Designing a nanobody against a DUF1488 family protein

The target is a DUF1488 family protein from Methylocystis heyeri, with this sequence: MAGTLGAPGFRAFLVEIGPHAVGVVTQEDDGFRFCAFKNRFRALEDQLFDDPDAARSAALELHCSAGRELSALTSLATG

The starting binder is a nanobody, numbered sequentially along its chain: QVQLVESGGGLVQAGGSLRLSCAASGSSLRPYISGWYRQAPGKQRELVAVIIGSTDTIYADSVEGRSTISSDNAKNTVYLQLSSLKPEDTAVYYCNAFVRPPGSPREFWAYWGQGTQVTVSS

Computed backbone of the complex, before any changes:
């Protein structure tokens, strides 16, 4: 089946960071609405993005920000 | 053409258990992501559980520890076992499925069932 499964579905895009699915965006009239799969991405919950790549960029930025902050704390406090 | 059919809902006493089933029909394409959502009257639909690739599971905090999502790939069926049910679990439960069309590495088509009512009485 080359594109459509018969009954129409809403277009959706998985938001992935590496091999991990962290959320999904679903097409609405005004853009793509984010639903987080993980609590650490809840800052993005219900946000509307212009396109799926914008949502992925926001998720990646949040992920990298958290990782950078943790690395700094780990260098000072924990190993 | 693709239809998701939920079953297993009904009236159950608080503290009881239910197993919900979601069978996909109308296509041989296997869903990559399947999930259960619920909507109580006057509330926004909320996630209950998601299974990705038949093995990676995610649960809402409100049901973690008392729910299990699983899949039977041969039957294109996803199950949600709920136990220790509370009146707050009363809702219409919807399954959904995300199917990836050939040639699109990141695009999915989301399909929703019509819902099955779960009512938990005290």
């Amino acid at each position: 089946m080359a594109g459509t499964l018969g009954a129409p579905g809403f277009r959706a895009f998985l938001v992935e960071i590496g091999p991990h699915a962290v959320g999904v965006v679903t097409q609405e009239d005004d853009g793509f609405r984010f639903c987080a799969f993980k609590n650490r991405f809840r800052a993005l919950e219900d946000q509307l993005f212009d396109d799926p790549d914008a949502a992925r960029s926001a998720a990646l930025e949040l992920h990298c920000s958290a990782g950078r902050e943790l690395s700094a704390l780990t260098s000072l406090a924990t190993g | 053409q693709v239809q998701l059919v939920e079953s297993g809902g009904g009236l159950v006493q608080a503290g009881g258990s239910l197993r919900l089933s979601c069978a996909a029909s109308g296509s041989s394409l296997r869903p990559y992501i399947s999930g259960w959502y619920r909507q109580a009257p006057g509330k926004q639909r909320e996630l209950v559980a998601v299974i990705i690739g038949s093995t990676d599971t995610i649960y809402a905090d409100s049901v973690e520890g008392r729910s299990t999502i699983s899949s039977d790939n041969a039957k294109n069926t996803v199950y949600l076992q709920l136990s220790s049910l509370k009146p707050e679990d009363t809702a219409v439960y919807y399954c959904n499925a995300f199917v990836r069309p050939p040639g699109s590495p990141r695009e999915f088509w989301a399909y929703w069932g019509q819902g099955t009512q779960v009512t938990v009485s005290s």

Binding was never measured, and every structure and outcome here is a computed prediction.

Could Leu29→Ser/Pro102→Glu boost the binder's affinity for the target? No, predicted binding stays about level. Neither binder position, in CDR1 and CDR3 respectively, has a steady target contact to begin with, and this candidate cannot be placed reliably, so the result says little about either. The starting design remains the reference, the best design so far, on which each candidate is built and against which it is judged.

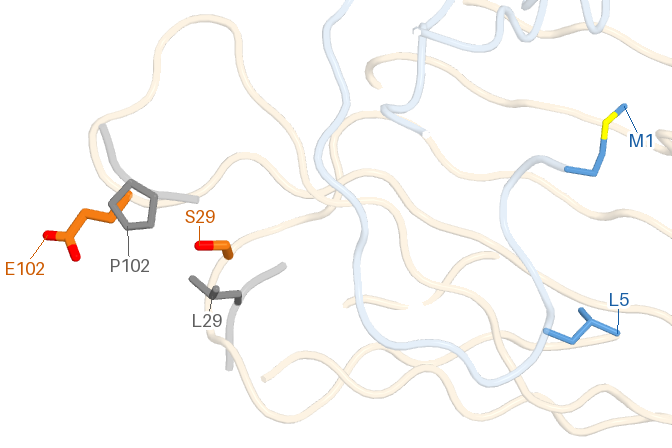
Leu29→Ser/Pro102→Glu with target Met1 and Leu5, showing old side chains in gray, new ones in orange and target residues in blue. Here and below, any dashes link polar atoms that lie close in one sampled model; the discussion ignores those that don't recur across predictions.

Does Ala110→Ser favour binding or disfavour it? The model favours it. This CDR3 residue forms a backbone-to-backbone hydrogen bond with Phe10, in a target strand. Serine keeps that bond, which needs no particular side chain, but loses alanine's packing against Phe10, so the contacts do not explain the gain. Ser110 enters the reference.

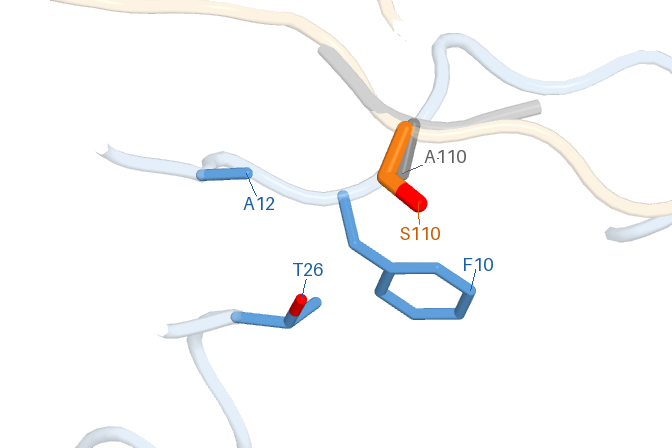
Ala110→Ser with target Phe10, Ala12 and Thr26.

Does Glu107→Asp impair binding? Yes, binding is predicted to suffer. Glu107, in CDR3, lies against target Arg11 and Phe13 and forms a salt bridge with Arg11. Aspartate has the same charge but is one methylene shorter, and may lack the reach to do both jobs. That is tentative, since the candidate's position on the target is uncertain. Glu107 stays.

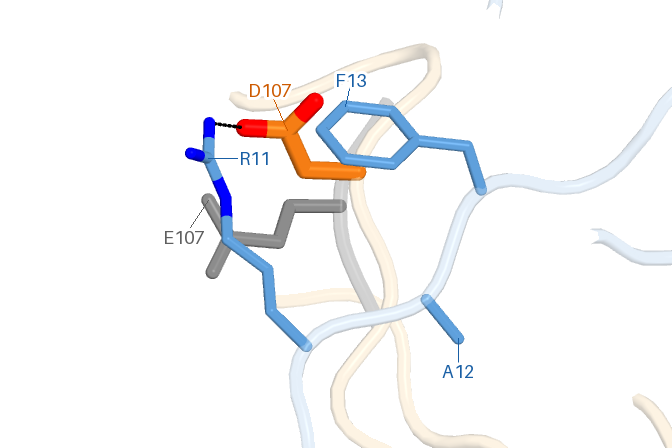
Glu107→Asp with target Arg11, Ala12 and Phe13.

Does Arg106→Phe/Glu107→Asp strengthen binding? No, modelled binding gets much weaker. In this reference, CDR3 residue Arg106 only grazes target Ala12, Phe13 and Asp53, while Glu107 pairs with target Arg11. The drop is larger than with Asp107 alone, suggesting that phenylalanine adds a cost of its own, though again no dependable bound structure emerges. Both mutations are dropped.

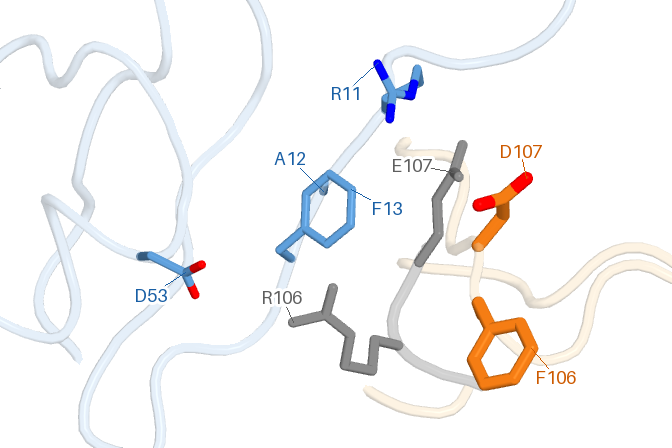
Arg106→Phe/Glu107→Asp laid onto the earlier design's pose, with target Arg11, Ala12, Phe13 and Asp53.

Could Ser110→Met boost affinity? Yes, the prediction is for tighter binding. Methionine keeps the backbone bond to target Phe10 and restores packing against that residue. Its long, flexible, nonpolar side chain probably covers this hydrophobic surface better than serine can. Elsewhere, binder Phe108 gains contact with target Leu14, and binder Ile58 leaves target Lys38. Met110 is carried forward.

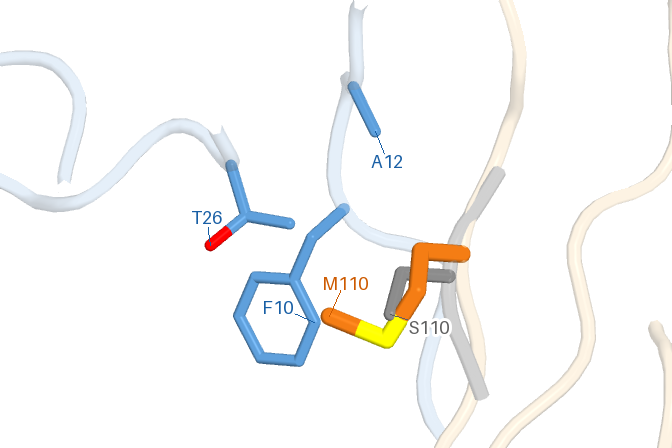
Ser110→Met with target Phe10, Ala12 and Thr26.

Does Ile33→Val/Phe98→Leu favour binding or disfavour it? It favours predicted binding. In CDR1, valine keeps isoleucine's contact with target Leu14. In CDR3, Phe98 rests on target Ala12 and Val24, whereas leucine meets Leu14, as binder Tyr32 now does too. Binder Met110 shifts from packing against target Phe10 to Val24, and binder Ile58 regains target Lys38. The smaller side chains may let the nonpolar cluster settle more snugly, though neither can be credited alone. Both join the reference.

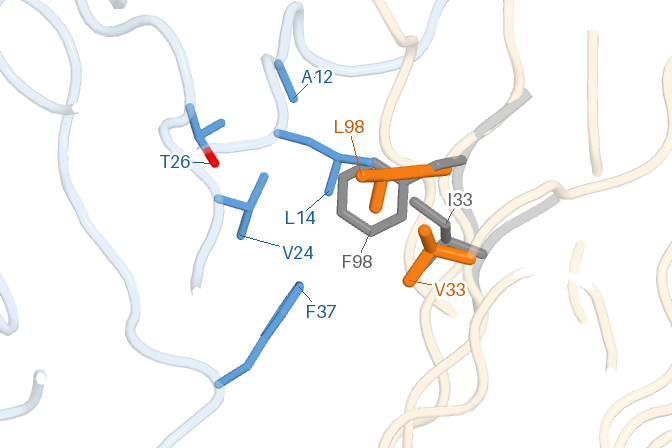
Ile33→Val/Phe98→Leu with target Ala12, Leu14, Val24, Thr26 and Phe37.

Does Arg106→Thr/Trp109→Ser impair binding? No, the model leaves it essentially intact. Arg106 now leans on target Phe13 and forms a salt bridge with Asp53 in a target helix; threonine only skims target Ala12 and Phe13. Also in CDR3, Trp109 rests on target Gly9, while serine just brushes target Phe10. Both large side chains appear dispensable, unless their effects cancel. The reference is unchanged.

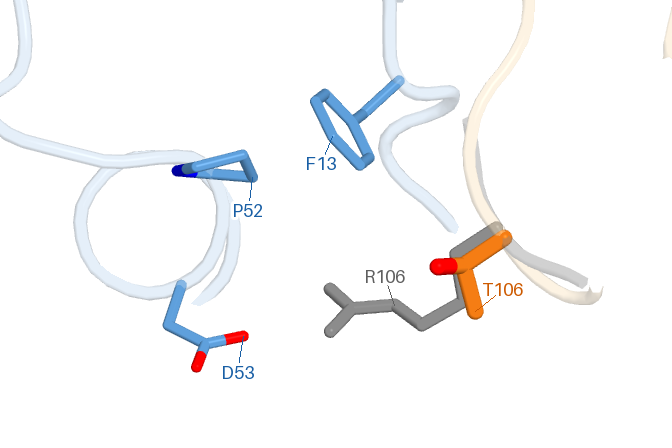
Arg106→Thr with target Phe13, Pro52 and Asp53.

Does Arg106→Tyr strengthen binding? No, it is expected to weaken it. Tyrosine gives up the salt bridge to target Asp53 and hardly reaches target Ala12 and Phe13, while the binder's framework Tyr37 loses target Cys35. The threonine candidate also lacked that salt bridge yet held level, so a poor fit of the bulky ring is the likelier cause, consistent with the phenylalanine result. Arg106 stays.

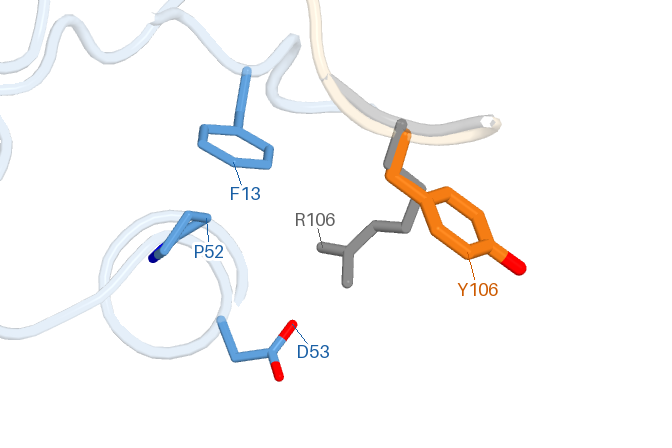
Arg106→Tyr with target Phe13, Pro52 and Asp53.

Could Tyr32→Ser boost affinity? No, computed binding hardly moves. The CDR1 tyrosine touches target Leu14, whereas serine finds no lasting partner, and binder Gln3 picks up target Leu5. The ring may matter little because binder Val33, Leu98 and Phe108 also cover Leu14. The reference keeps Tyr32.

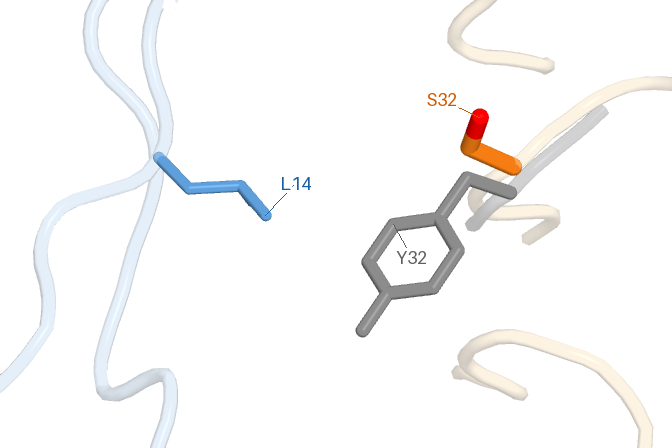
Tyr32→Ser with target Leu14.

Does Leu29→Ser/Met110→Ala favour binding or disfavour it? The prediction disfavours it. Binder position 29 makes no stable contact with either side chain. Ala110 keeps the backbone bond to target Phe10 but loses methionine's contact with target Val24, and the binder's framework Trp112 comes away from Phe10. The lost nonpolar packing is the natural suspect, though this pair does not isolate it. Neither mutation is kept.

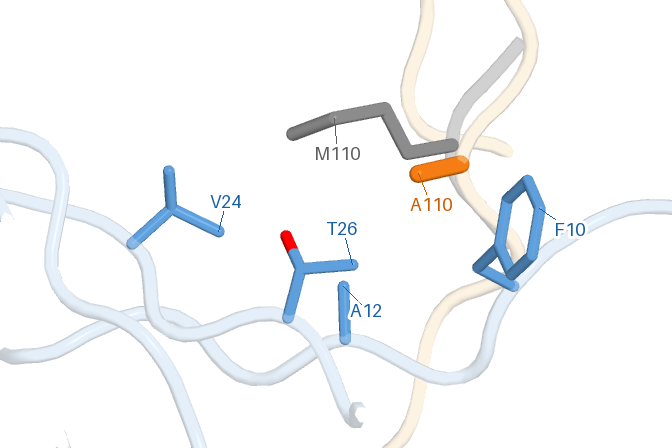
Met110→Ala with target Phe10, Ala12, Val24 and Thr26.

Does Met110→Tyr impair binding? Yes, severely, according to the model. Tyrosine retains the backbone bond and presses against target Phe10, Ala12 and Thr26 in place of Val24. Binder Leu98 picks up Val24, but binder Val33 loses target Leu14. A broad, rigid ring may push its neighbours out of register where methionine can bend to fit, so touching more of the target need not help. Met110 stays.

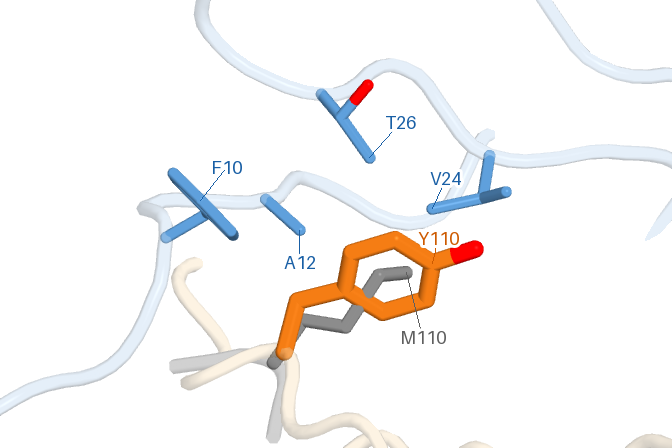
Met110→Tyr with target Phe10, Ala12, Val24 and Thr26.

Does Leu98→Phe/Phe108→Tyr/Met110→Ala strengthen binding? No, predicted binding falls sharply. Phe98 returns from target Leu14 to Ala12 and Val24. Tyr108, in CDR3, keeps its backbone bond to target Ala12 and its contact with Leu14, and adds packing on Ala12. Ala110 keeps its backbone bond but loses target Val24, and binder Trp112 loses target Phe10. Undoing parts of earlier gains probably hurts, and the hydroxyl at 108 may be unwelcome near nonpolar residues, but the effects cannot be separated. The candidate is set aside.

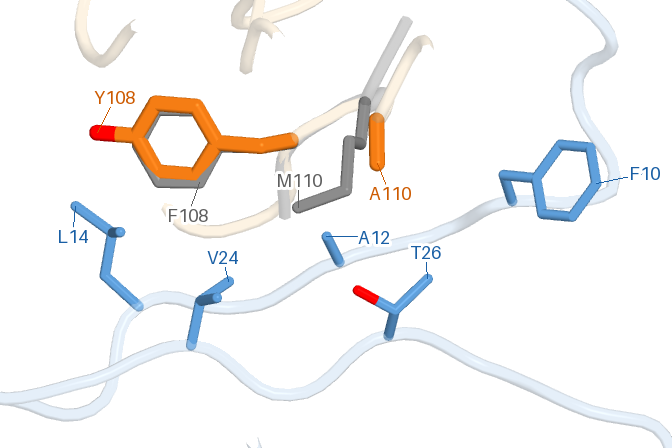
Phe108→Tyr/Met110→Ala with target Phe10, Ala12, Leu14, Val24 and Thr26.

Could Thr55→Val/Pro101→Val/Trp109→Ser boost affinity? Yes, it is predicted to. Binder positions 55 in CDR2 and 101 in CDR3 have no consistent target contact before or after. Ser109 replaces tryptophan's packing on target Gly9 with a light touch on Gly9 and Phe10, and binder Met110 regains packing against Phe10. A subtle change in loop shape is possible, but the contacts do not reveal which mutation helps. All three enter the reference.

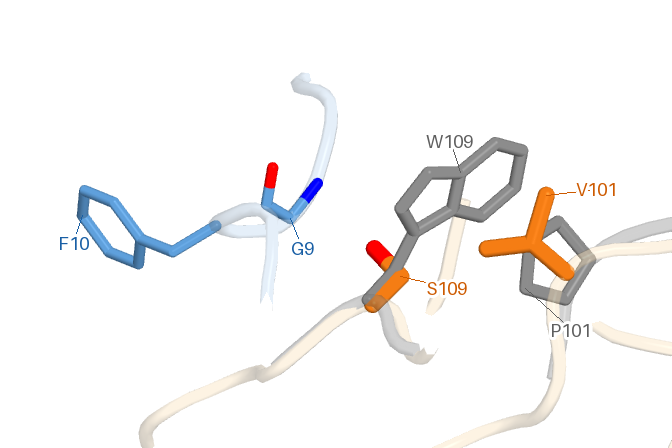
Pro101→Val/Trp109→Ser with target Gly9 and Phe10.

Does Val50→Ile/Leu98→Ala favour binding or disfavour it? It disfavours modelled binding. In CDR2, isoleucine meets target Phe37 as valine does, but neighbouring binder Ile52 loses that ring. Ala98 no longer reaches target Leu14, and binder Arg106 loses its salt bridge to target Asp53. A gap beside Leu14, crowding at Phe37, or both could be responsible. The reference stands.

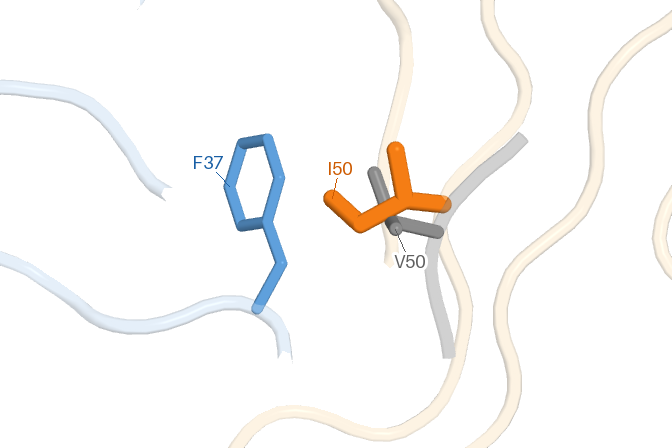
Val50→Ile with target Phe37.

Does Tyr32→Phe/Ser109→Tyr impair binding? Yes, the computed interaction is weaker. Phe32 preserves the contact with target Leu14, and Tyr109 settles on target Gly9, which serine only grazes. However, binder Met110 loses its packing on target Phe10, and binder Ile52 loses target Phe37. Met110 also lacked that packing just before Trp109 was replaced, so a ring at 109 may unsettle it, though Phe32 could share the blame. Neither is adopted.

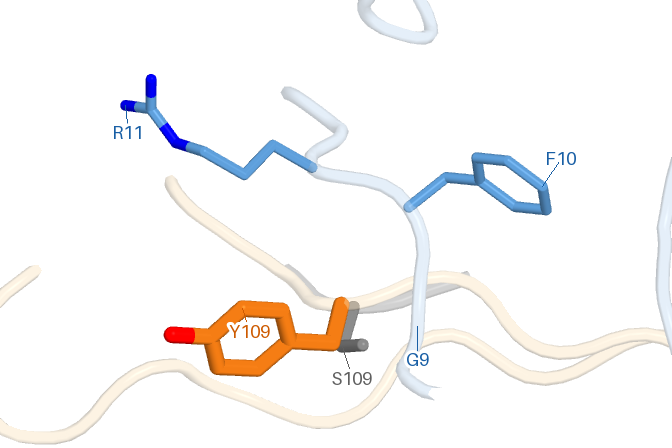
Ser109→Tyr with target Gly9, Phe10 and Arg11.

Does Met110→Ala on its own strengthen binding? No, predicted binding gets weaker. Methionine now spans target Phe10, Ala12 and Val24, while alanine keeps only the backbone bond and packing at Phe10. Further off, binder Leu47, Leu98 and Glu107 lose their packing on target Phe37, Leu14 and Arg11, respectively. This isolates the value of methionine, which seems both to fill the patch and to steady the wider interface. Met110 stays.

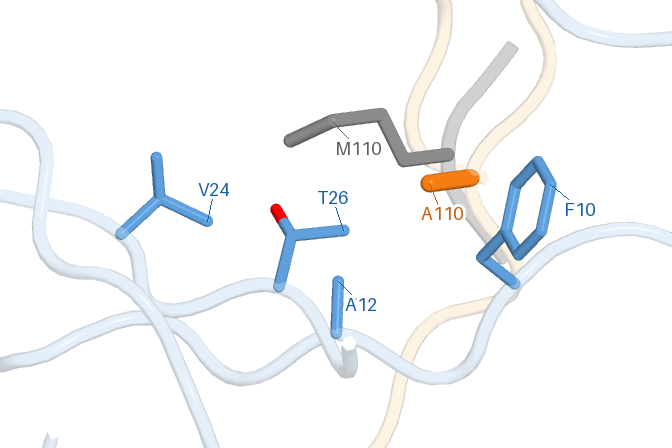
Met110→Ala with target Phe10, Ala12, Val24 and Thr26.

Could Arg106→Gln boost affinity? No, it is expected to stay about level. Glutamine gives up the salt bridge to target Asp53 and the packing on target Phe13, making only glancing contact with Ala12 and Phe13. As with threonine, a polar, nonaromatic residue is tolerated, suggesting that this salt bridge adds little. The reference keeps Arg106.

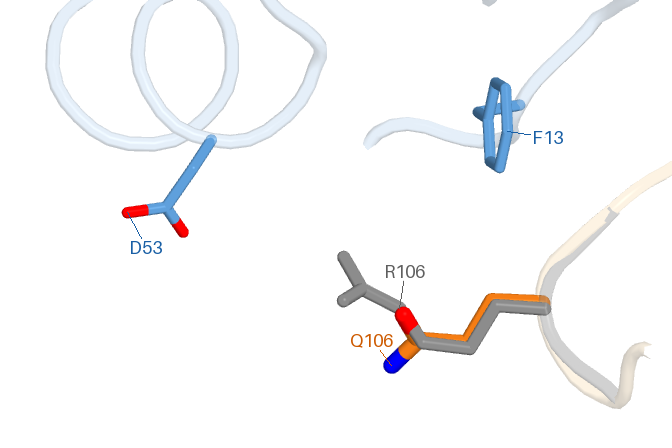
Arg106→Gln with target Phe13 and Asp53.

Does Ile52→Val/Ser109→Asp favour binding or disfavour it? The model disfavours it. The shorter CDR2 side chain leaves target Phe37 for Ala21, and binder Leu98 shifts from target Leu14 to Val24. Asp109 turns serine's slight contact with target Gly9 and Phe10 into a salt bridge with target Arg11. That arginine already has a partner in the reference, binder Glu107, so another acid may not repay the altered packing, though neither mutation is isolated. Both are dropped.

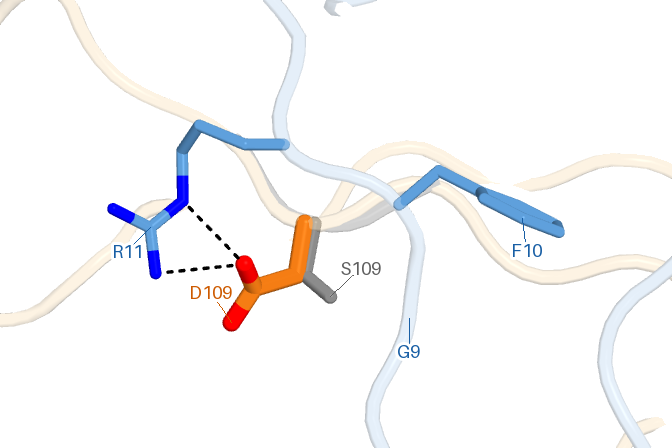
Ser109→Asp with target Gly9, Phe10 and Arg11.

The best design overall carries Ile33→Val/Thr55→Val/Phe98→Leu/Pro101→Val/Trp109→Ser/Ala110→Met. It is predicted to bind far better than the starting nanobody, and its interface is modelled with confidence.

Its sequence is: QVQLVESGGGLVQAGGSLRLSCAASGSSLRPYVSGWYRQAPGKQRELVAVIIGSVDTIYADSVEGRSTISSDNAKNTVYLQLSSLKPEDTAVYYCNALVRVPGSPREFSMYWGQGTQVTVSS

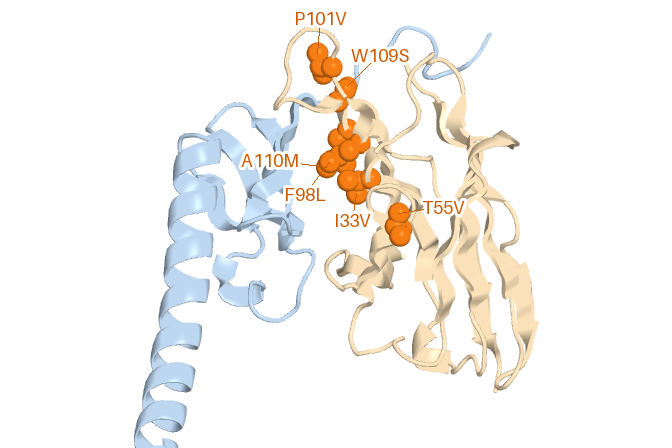
The final complex, with the target in pale blue, the binder in pale orange and side chains that differ from the start as orange spheres.

Against this target, the predictions favour a CDR3 that lies along the strand from target Phe10 to Leu14, with backbone hydrogen bonds from binder 108 to target Ala12 and from binder 110 to target Phe10. Position 110 does best with flexible, nonpolar methionine covering target Phe10, Ala12 and Val24; alanine and serine fare worse, and tyrosine much worse. Glutamate is preferred to aspartate at 107, opposite target Arg11.

The favoured design also surrounds target Leu14 with binder Val33, Leu98 and Phe108, and target Phe37 with the aliphatic binder residues Leu47, Val50, Ile52 and Ile58, although these choices are not tested singly. Binder position 32 tolerates serine, and 106 accepts arginine or glutamine but disfavours aromatic rings. Serine suffices at 109, where tyrosine and aspartate appear only in candidates predicted to be weaker. Overall, the predictions favour well-fitted nonpolar packing, and caution against disturbing it for extra bulk or another salt bridge.